# Designing a nanobody against a DUF7878 domain-containing protein

The target is a DUF7878 domain-containing protein from Actinomycetes: MRIDYHGINAADLRGSTIADYLVNIEADFELSDEAGVIYSEFAFPIAELARELARWIAQGEDVATDFSFSSLSFPEPGSVTITRSGSGWTAGSMFADDRTPAPVPWAVLARGIEGFVEDVRKDVAALGIDPSFIGATRD

The starting nanobody, numbered sequentially rather than by an antibody scheme: QVQLVESGGGLVQPRGSLRLSCAASGFSIKAFAMSWYRQAPGKEREMVSTISAIGGRTNYSDSVKGRFTISRDNAKNTVYLHMNSLKPEDTAVYYCNAMGLRNGPWGQGTQVTVSS

Here is the predicted structure of the unmutated complex.
Amino acid sequence: MRIDYHGINAADLRGSTIADYLVNIEADFELSDEAGVIYSEFAFPIAELARELARWIAQGEDVATDFSFSSLSFPEPGSVTITRSGSGWTAGSMFADDRTPAPVPWAVLARGIEGFVEDVRKDVAALGIDPSFIGATRD
Amino acid sequence: QVQLVESGGGLVQPRGSLRLSCAASGFSIKAFAMSWYRQAPGKEREMVSTISAIGGRTNYSDSVKGRFTISRDNAKNTVYLHMNSLKPEDTAVYYCNAMGLRNGPWGQGTQVTVSS
Repeated sequence: MRIDYHGINAADLRGSTIADYLVNIEADFELSDEAGVIYSEFAFPIAELARELARWIAQGEDVATDFSFSSLSFPEPGSVTITRSGSGWTAGSMFADDRTPAPVPWAVLARGIEGFVEDVRKDVAALGIDPSFIGATRD
Repeated sequence: QVQLVESGGGLVQPRGSLRLSCAASGFSIKAFAMSWYRQAPGKEREMVSTISAIGGRTNYSDSVKGRFTISRDNAKNTVYLHMNSLKPEDTAVYYCNAMGLRNGPWGQGTQVTVSS
């Protein structure tokens, strides 16, 4: 699983509550596997995704249930999903129902998520916003 | 095998209307944010309009806002650009694109010519 984003911005941000950050820190977003892009979106709530993935991965493999991104910005969950599949985990999207991405081990998944979360925290900080609301993986 | 085919262009008089179509094959557009771009001779390709994968949110460049409407029909795997109040400055080759497929494929485009 790879998450790519670009053009991160807080152009519509007017307040400083956590909810303001979750809704208004946005980027163009691509979710990919080895076969290519699975799901893409403009003005995606990238900081919210980072926060939810950080919380999810911190649970650890033995405790984690399937992930379905529940966003303040979307009417339905599941724009990003991570599902246990045999001895591994499959990243996907409810919009990519014609795809069957290959499962990956938890260690590979966690490394990718940790890298993504750290990148978003850095970019949020570069916007002048305290990234602490995102949290850290595994603490 | 991933392919985008634009159609519906033509010669039109000022203040006229056209509907462009972009038929996708080899992938489902449902999971992709989709865009229209245009390129006039000697100019760089520029974004005209975008439509989200989730929720049907749309954006337009200032030059076309209020005159053009992007829509998608996921069941037909097709994106549309309804163009109204056409001006000579809208003359260009129009291309559609799926976000995340930036290096290709681009289709051949469809020519729109607005007579002066």

Every structure and binding change here is a computed prediction, not a measurement.

## T to Q at position 50

Problem: Suppose the binder's CDR2 carries T to Q at position 50. What happens to predicted binding?

Solution: It likely improves, and this mutant becomes the parent. Both residues lie against target F42, but the longer glutamine may cover that ring better. Elsewhere, binder F32 gains contact with target I38, while binder G100 loses a backbone hydrogen bond to target E30.

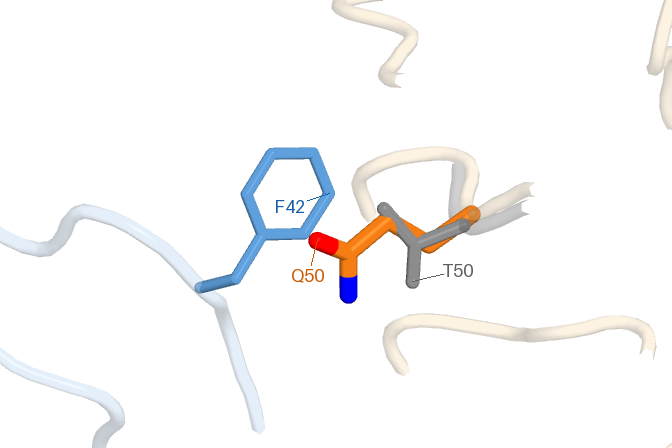
T to Q at position 50 beside target F42, with the old side chain gray, the new one orange and target residues blue. In every panel, a dashed line is a polar contact in that particular model; the text follows the consensus of the predictions, so the two can differ.

## F to V at position 32, Q to R at 50, A to L at 53, R to Y at 57

Problem: With these CDR1 and CDR2 mutations, is the mutant predicted to bind more strongly than the parent, or more weakly?

Solution: Far more weakly, so the parent stays. Binder V32 only grazes the target where phenylalanine rested on V37 and I38. Target E41 loses its salt bridge with binder position 57 and its hydrogen bonds with the backbone at 53 and 54. A new salt bridge from binder R50 to target D28 apparently cannot compensate.

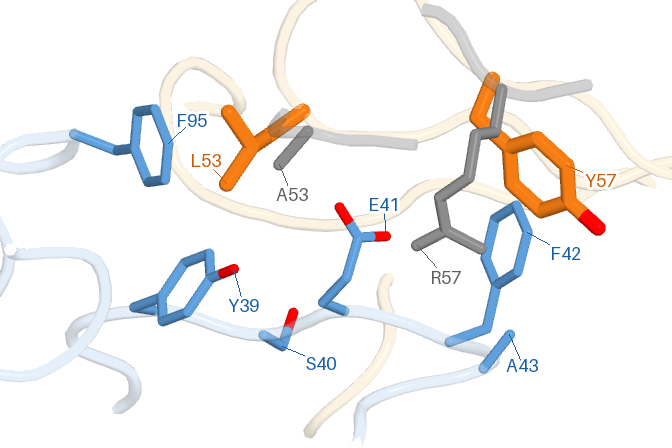
A to L at position 53 and R to Y at 57, near target Y39, E41, F42 and F95.

## S to K at position 52

Problem: Evaluate S to K at position 52, in CDR2: better, worse or equivalent predicted binding?

Solution: Equivalent, and the parent stays. Lysine reaches target E41 and hydrogen bonds to the backbone of target F42 and A43. However, binder R57 loses its bonds to E41 and F42, so one basic side chain seems to take over from another.

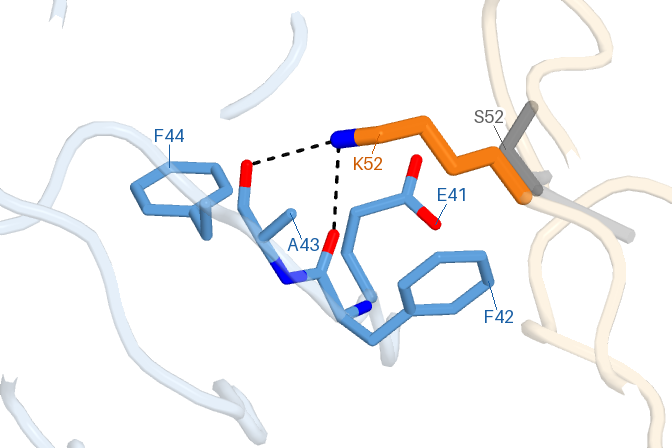
S to K at position 52, beside target E41, F42 and A43.

## S to K at position 52, M to I at 99

Problem: Does pairing that lysine with isoleucine in CDR3 do anything to predicted binding?

Solution: Not really, so neither is kept. Binder K52 bonds as before. Binder I99 retains methionine's backbone hydrogen bond to target S40 and its contact with F42, but misses D28 and E41. Since K52 alone is also neutral, the shorter side chain appears tolerated.

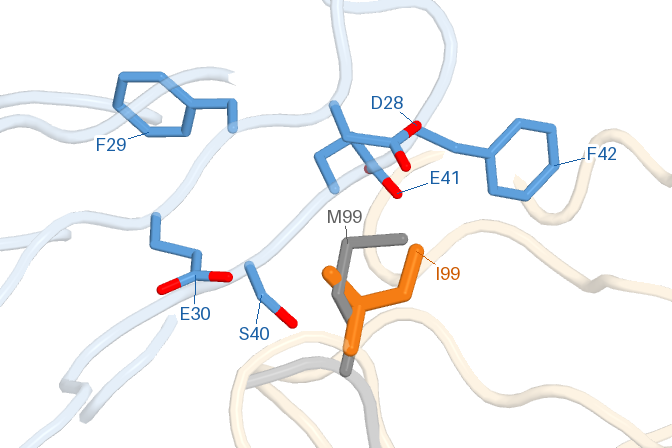
M to I at position 99, among target D28, S40, E41 and F42.

## A to G at position 31, Q to T at 50

Problem: Suppose CDR1 takes this glycine and position 50 reverts. What happens to modelled binding?

Solution: It probably weakens, and the parent stays. Binder G31 keeps its backbone pairing with target S40 and adds one with F95, but gives up alanine's packing against Y39, F95 and A96. Threonine has already fared worse than glutamine at position 50, so glycine's share of the loss is unclear.

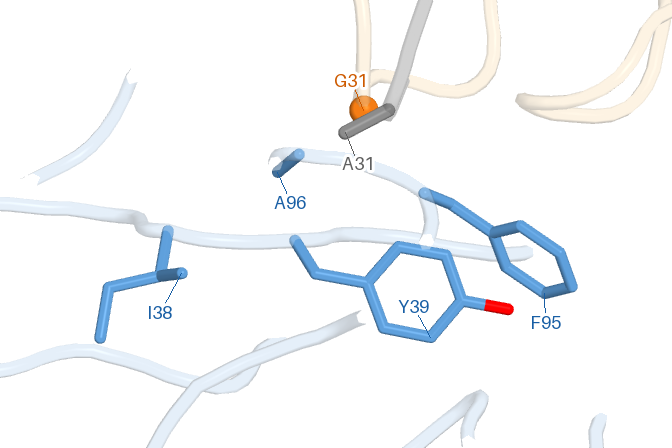
A to G at position 31, near target Y39, F95 and A96.

## S to N at position 52

Problem: Does S to N at position 52 make a stronger predicted binder than the parent, or a weaker one?

Solution: Neither, and it is not kept. Asparagine touches target E41 and hydrogen bonds to the F42 backbone. Binder R57 leaves both residues for a salt bridge with target E26, which looks like another even trade.

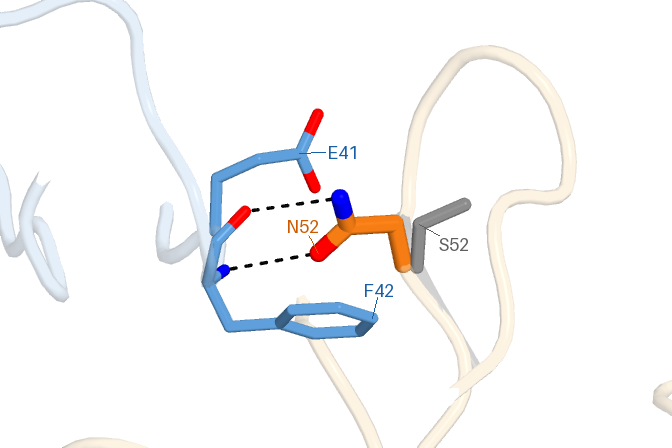
S to N at position 52, beside target E41 and F42.

## I to F at position 54

Problem: Evaluate I to F at position 54, in CDR2: better, worse or equivalent in the model?

Solution: Equivalent, so isoleucine stays. The binder's new ring keeps contact with target F74 and F95, exchanging Y39 and S79 for P75, and its backbone still bonds to target E41. This aromatic patch seems to accept either hydrophobic shape.

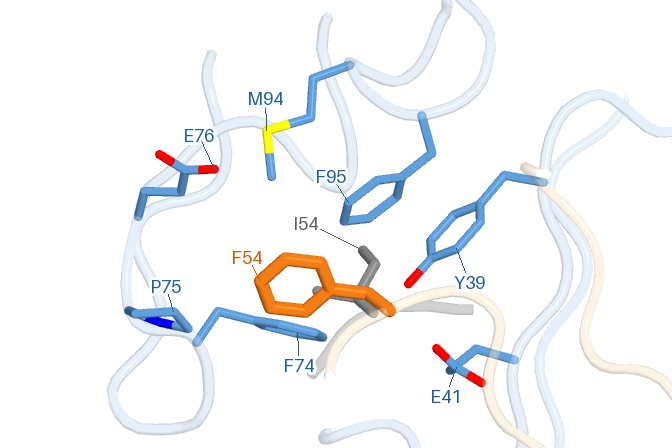
I to F at position 54, near target Y39, F74, P75 and F95.

## A to G at position 31, Q to T at 50, M to I at 99, G to S at 100

Problem: Do these mutations, spread over all three CDRs, do anything to predicted binding?

Solution: Yes, they weaken it greatly, and the parent stays. No reliable binding arrangement emerges, so contacts cannot explain the drop. The first two mutations are already unfavorable as a pair, and serine's effect is not isolated.

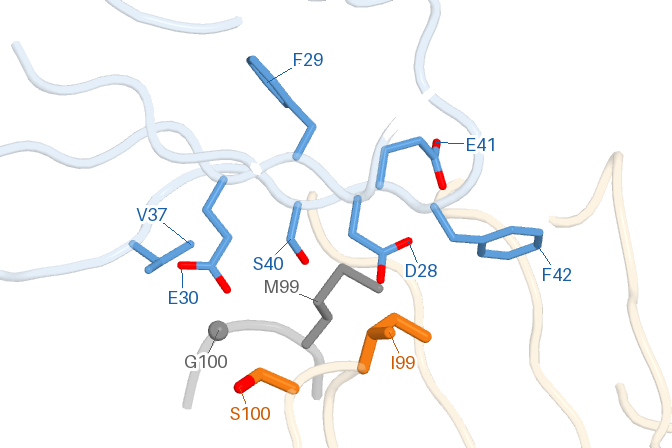
M to I at position 99 and G to S at 100, laid onto the parent's pose near target D28, E30, S40 and F42.

## S to K at position 52, G to N at 55, G to P at 100, R to T at 102

Problem: Suppose CDR2 and CDR3 take these mutations together. What happens to predicted binding?

Solution: It likely improves, and all four pass into the new parent. Binder R102's salt bridge with target E30 gives way to side-chain and backbone hydrogen bonds from T102, which also touches target V37. Binder K52 again bonds to the target backbone. Binder P100 only brushes E30 but may stiffen CDR3, while N55 makes no lasting contact. No single mutation can claim the gain.

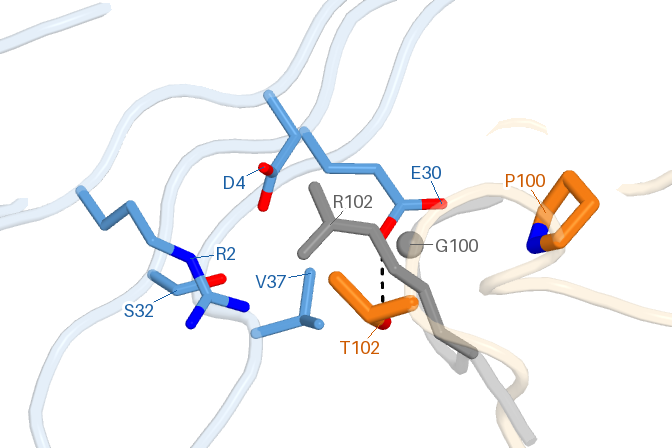
R to T at position 102 and G to P at 100, with the old binder laid onto the new pose near target E30 and V37.

## A to V at position 31, I to L at 54, L to F at 101, T to I at 102

Problem: Do these hydrophobic substitutions across the CDRs give a stronger predicted binder, or a weaker one?

Solution: A much weaker one, and the parent stays. Binder V31 and L54 preserve their predecessors' contacts, which points toward CDR3. There, F101 loses leucine's contacts with target D4 and Y5 and its backbone bond to E30. Binder I102, lacking a hydroxyl, forms neither of threonine's bonds to E30. Target S40 also loses hydrogen bonds with binder A33 and A98.

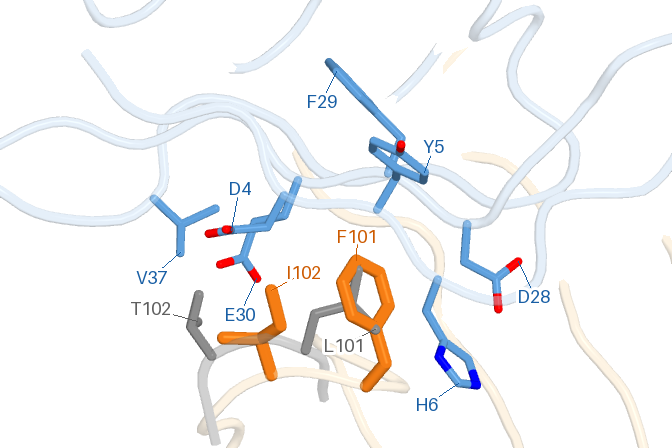
L to F at position 101 and T to I at 102, near target D4, Y5, H6 and E30.

## Q to S at position 50

Problem: Evaluate Q to S at position 50: better, worse or equivalent predicted binding?

Solution: Worse, so glutamine stays. Serine still touches target F42, but binder K52 loses its hold on target F42 and A43, and binder K30 loses its salt bridge with target D97. As with threonine, a short side chain may support this region less well.

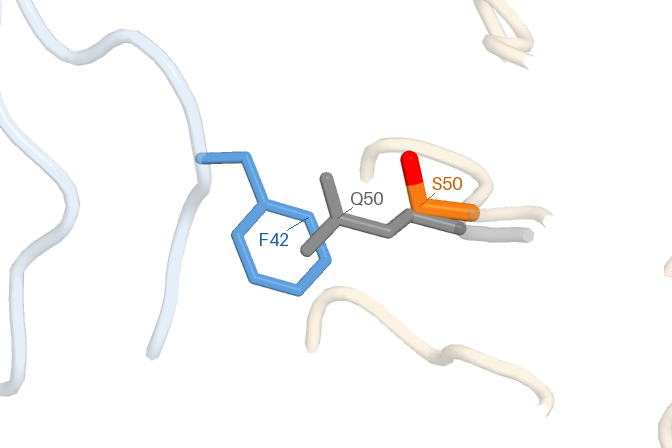
Q to S at position 50, beside target F42.

## F to W at position 32

Problem: Does F to W at position 32, in CDR1, do anything to modelled binding?

Solution: Yes, it weakens it sharply, and phenylalanine stays. Tryptophan keeps target V37 but loses I38. CDR3 contacts change too, with binder M99 leaving V37 and binder L101 leaving target D4. The larger ring may crowd the neighboring loop.

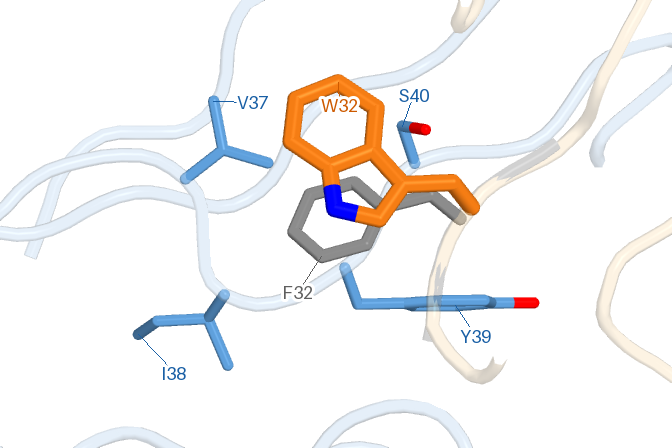
F to W at position 32, near target V37 and I38.

## M to I at position 99, G to L at 104

Problem: Suppose both mutations enter CDR3. What happens to predicted binding?

Solution: It likely improves, making this mutant the parent. Binder M99 had been touching target V37, whereas I99 sits against D28, E41 and F42. Binder T102 gains a hydrogen bond to target S40. Binder L104 has no persistent target contact, though it may shape the loop. Isoleucine looked neutral earlier, so the gain could depend on L104 or on the changed parent.

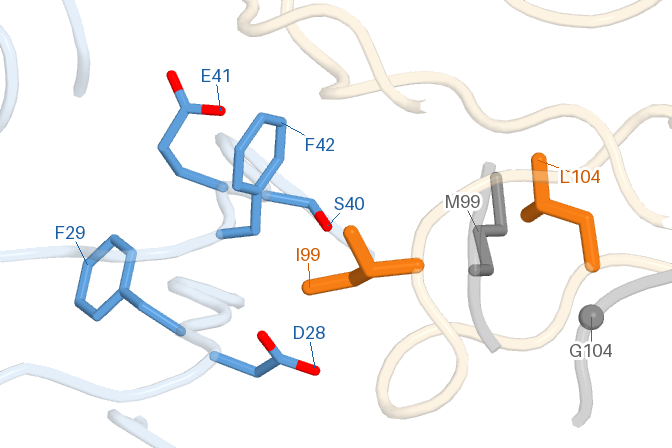
M to I at position 99 and G to L at 104, with the old binder laid onto the new pose near target D28, E41 and F42.

## K to S at position 30, I to Y at 99

Problem: Is this CDR1 and CDR3 double mutant predicted to be stronger than the parent, or weaker?

Solution: Far weaker, and the parent stays. Binder S30 hydrogen bonds to the backbone of target F95 but cannot replace lysine's salt bridge with D97. Binder Y99 keeps target D28 and F42, yet the binder shifts and its L101 leaves target D4 and Y5. Lost charge, added bulk or both may be responsible.

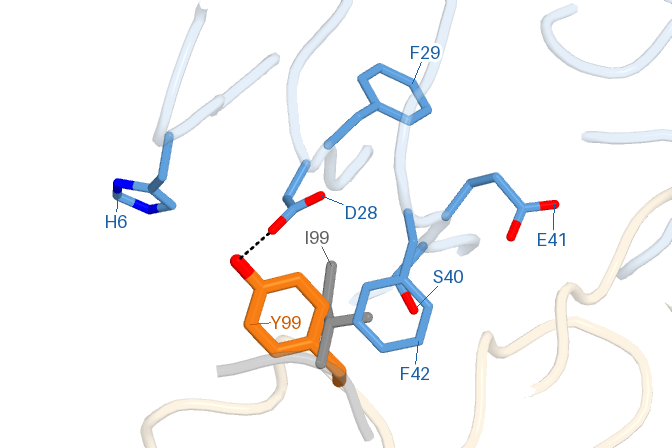
I to Y at position 99, near target D28, S40 and F42.

## K to S at position 52

Problem: Evaluate the reversion K to S at position 52: better, worse or equivalent in the model?

Solution: Worse, so lysine stays. Serine hydrogen bonds to target E41 but no longer reaches the A43 backbone, and binder I54 loses its bond to E41. The forward mutation was neutral in an earlier parent, so lysine's value seems to depend on its surroundings.

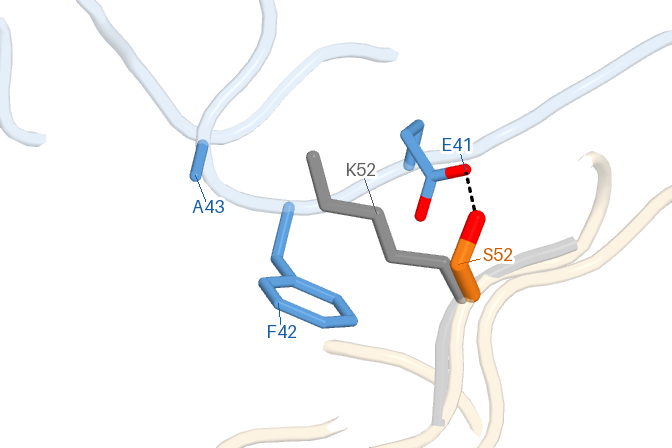
K to S at position 52, beside target E41, F42 and A43.

## K to S at position 52, I to M at 99, P to G at 100, T to S at 102

Problem: Do three reversions plus a serine in CDR3 do anything to predicted binding?

Solution: Yes, they weaken it greatly, and the parent stays. Binder M99 contacts the target well, but S102 has no stable contact where threonine bonded to target E30 and S40. Losing threonine's methyl group and proline's rigidity may loosen CDR3, adding to the cost of S52.

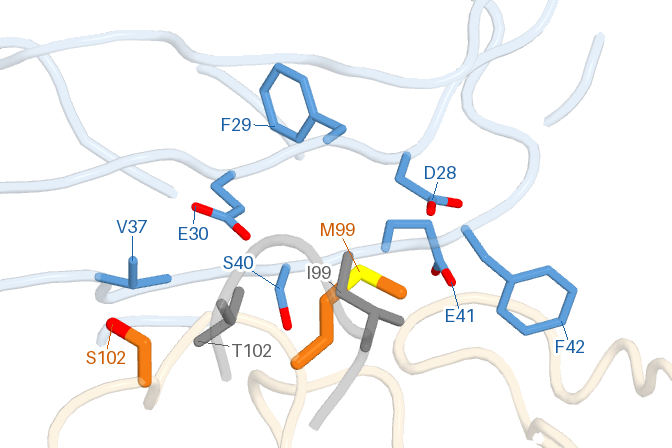
I to M at position 99 and T to S at 102, near target E30, S40 and F42.

## K to F at position 30

Problem: Suppose CDR1 carries K to F at position 30. What happens to predicted binding?

Solution: It probably weakens a great deal, so lysine stays. Phenylalanine still rests against target F95 but cannot form the salt bridge with D97. The serine mutant lost that bridge too, suggesting that positive charge matters here.

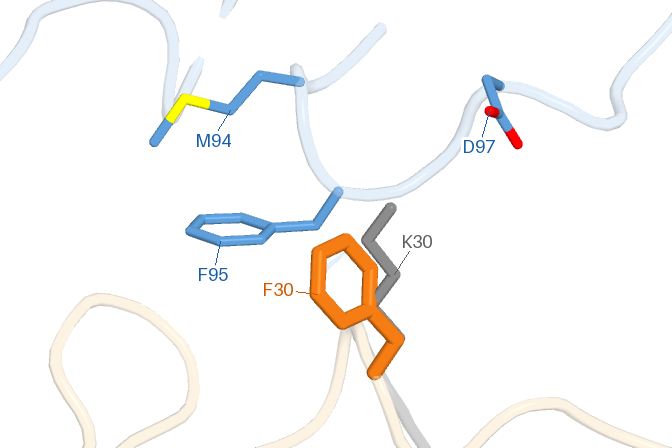
K to F at position 30, near target F95 and D97.

## What this target wants from a binder

The best design is the parent established by M to I at position 99 and G to L at 104: QVQLVESGGGLVQPRGSLRLSCAASGFSIKAFAMSWYRQAPGKEREMVSQIKAINGRTNYSDSVKGRFTISRDNAKNTVYLHMNSLKPEDTAVYYCNAIPLTNLPWGQGTQVTVSS

It also carries Q50, K52, N55, P100 and T102, and is predicted to bind far better than the start, with a confidently modelled interface.

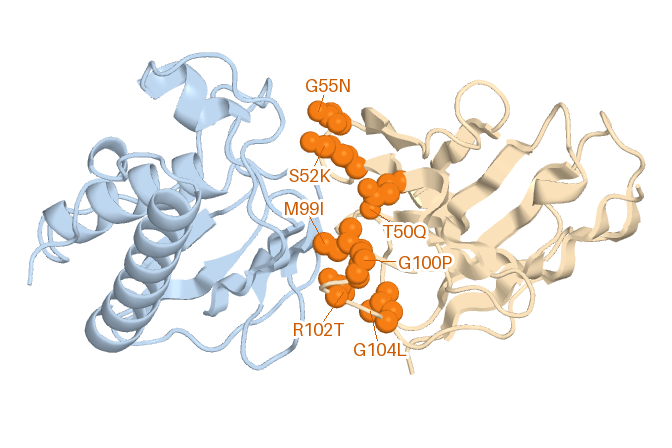
The final complex, with the target pale blue, the binder pale orange and side chains that differ from the start as orange spheres.

In CDR1, the predictions favor a positive K30 facing target D97 and a phenylalanine at 32 against target V37. Small alanines on either side pair their backbones with target S40.

In CDR2, they favor Q50 and K52 around target F42, with A53 and I54 offering backbone hydrogen bonds to target E41. Position 54 suits a hydrophobic residue against target F74 and F95.

In CDR3, they favor an aliphatic residue at 99 beside target F42, L101 across the strands bearing target D4, Y5 and D28 to E30, and T102 bonding to target E30 and S40. Binder N55, P100 and L104 belong to favorable combinations, but their separate contributions are unknown.

The predictions argue against phenylalanine at binder position 30, tryptophan at 32, short side chains at 50 and, in the final design, serine at 52. Aromatics at 99 or 101 and replacements for T102 also look risky, though they appear only alongside other mutations.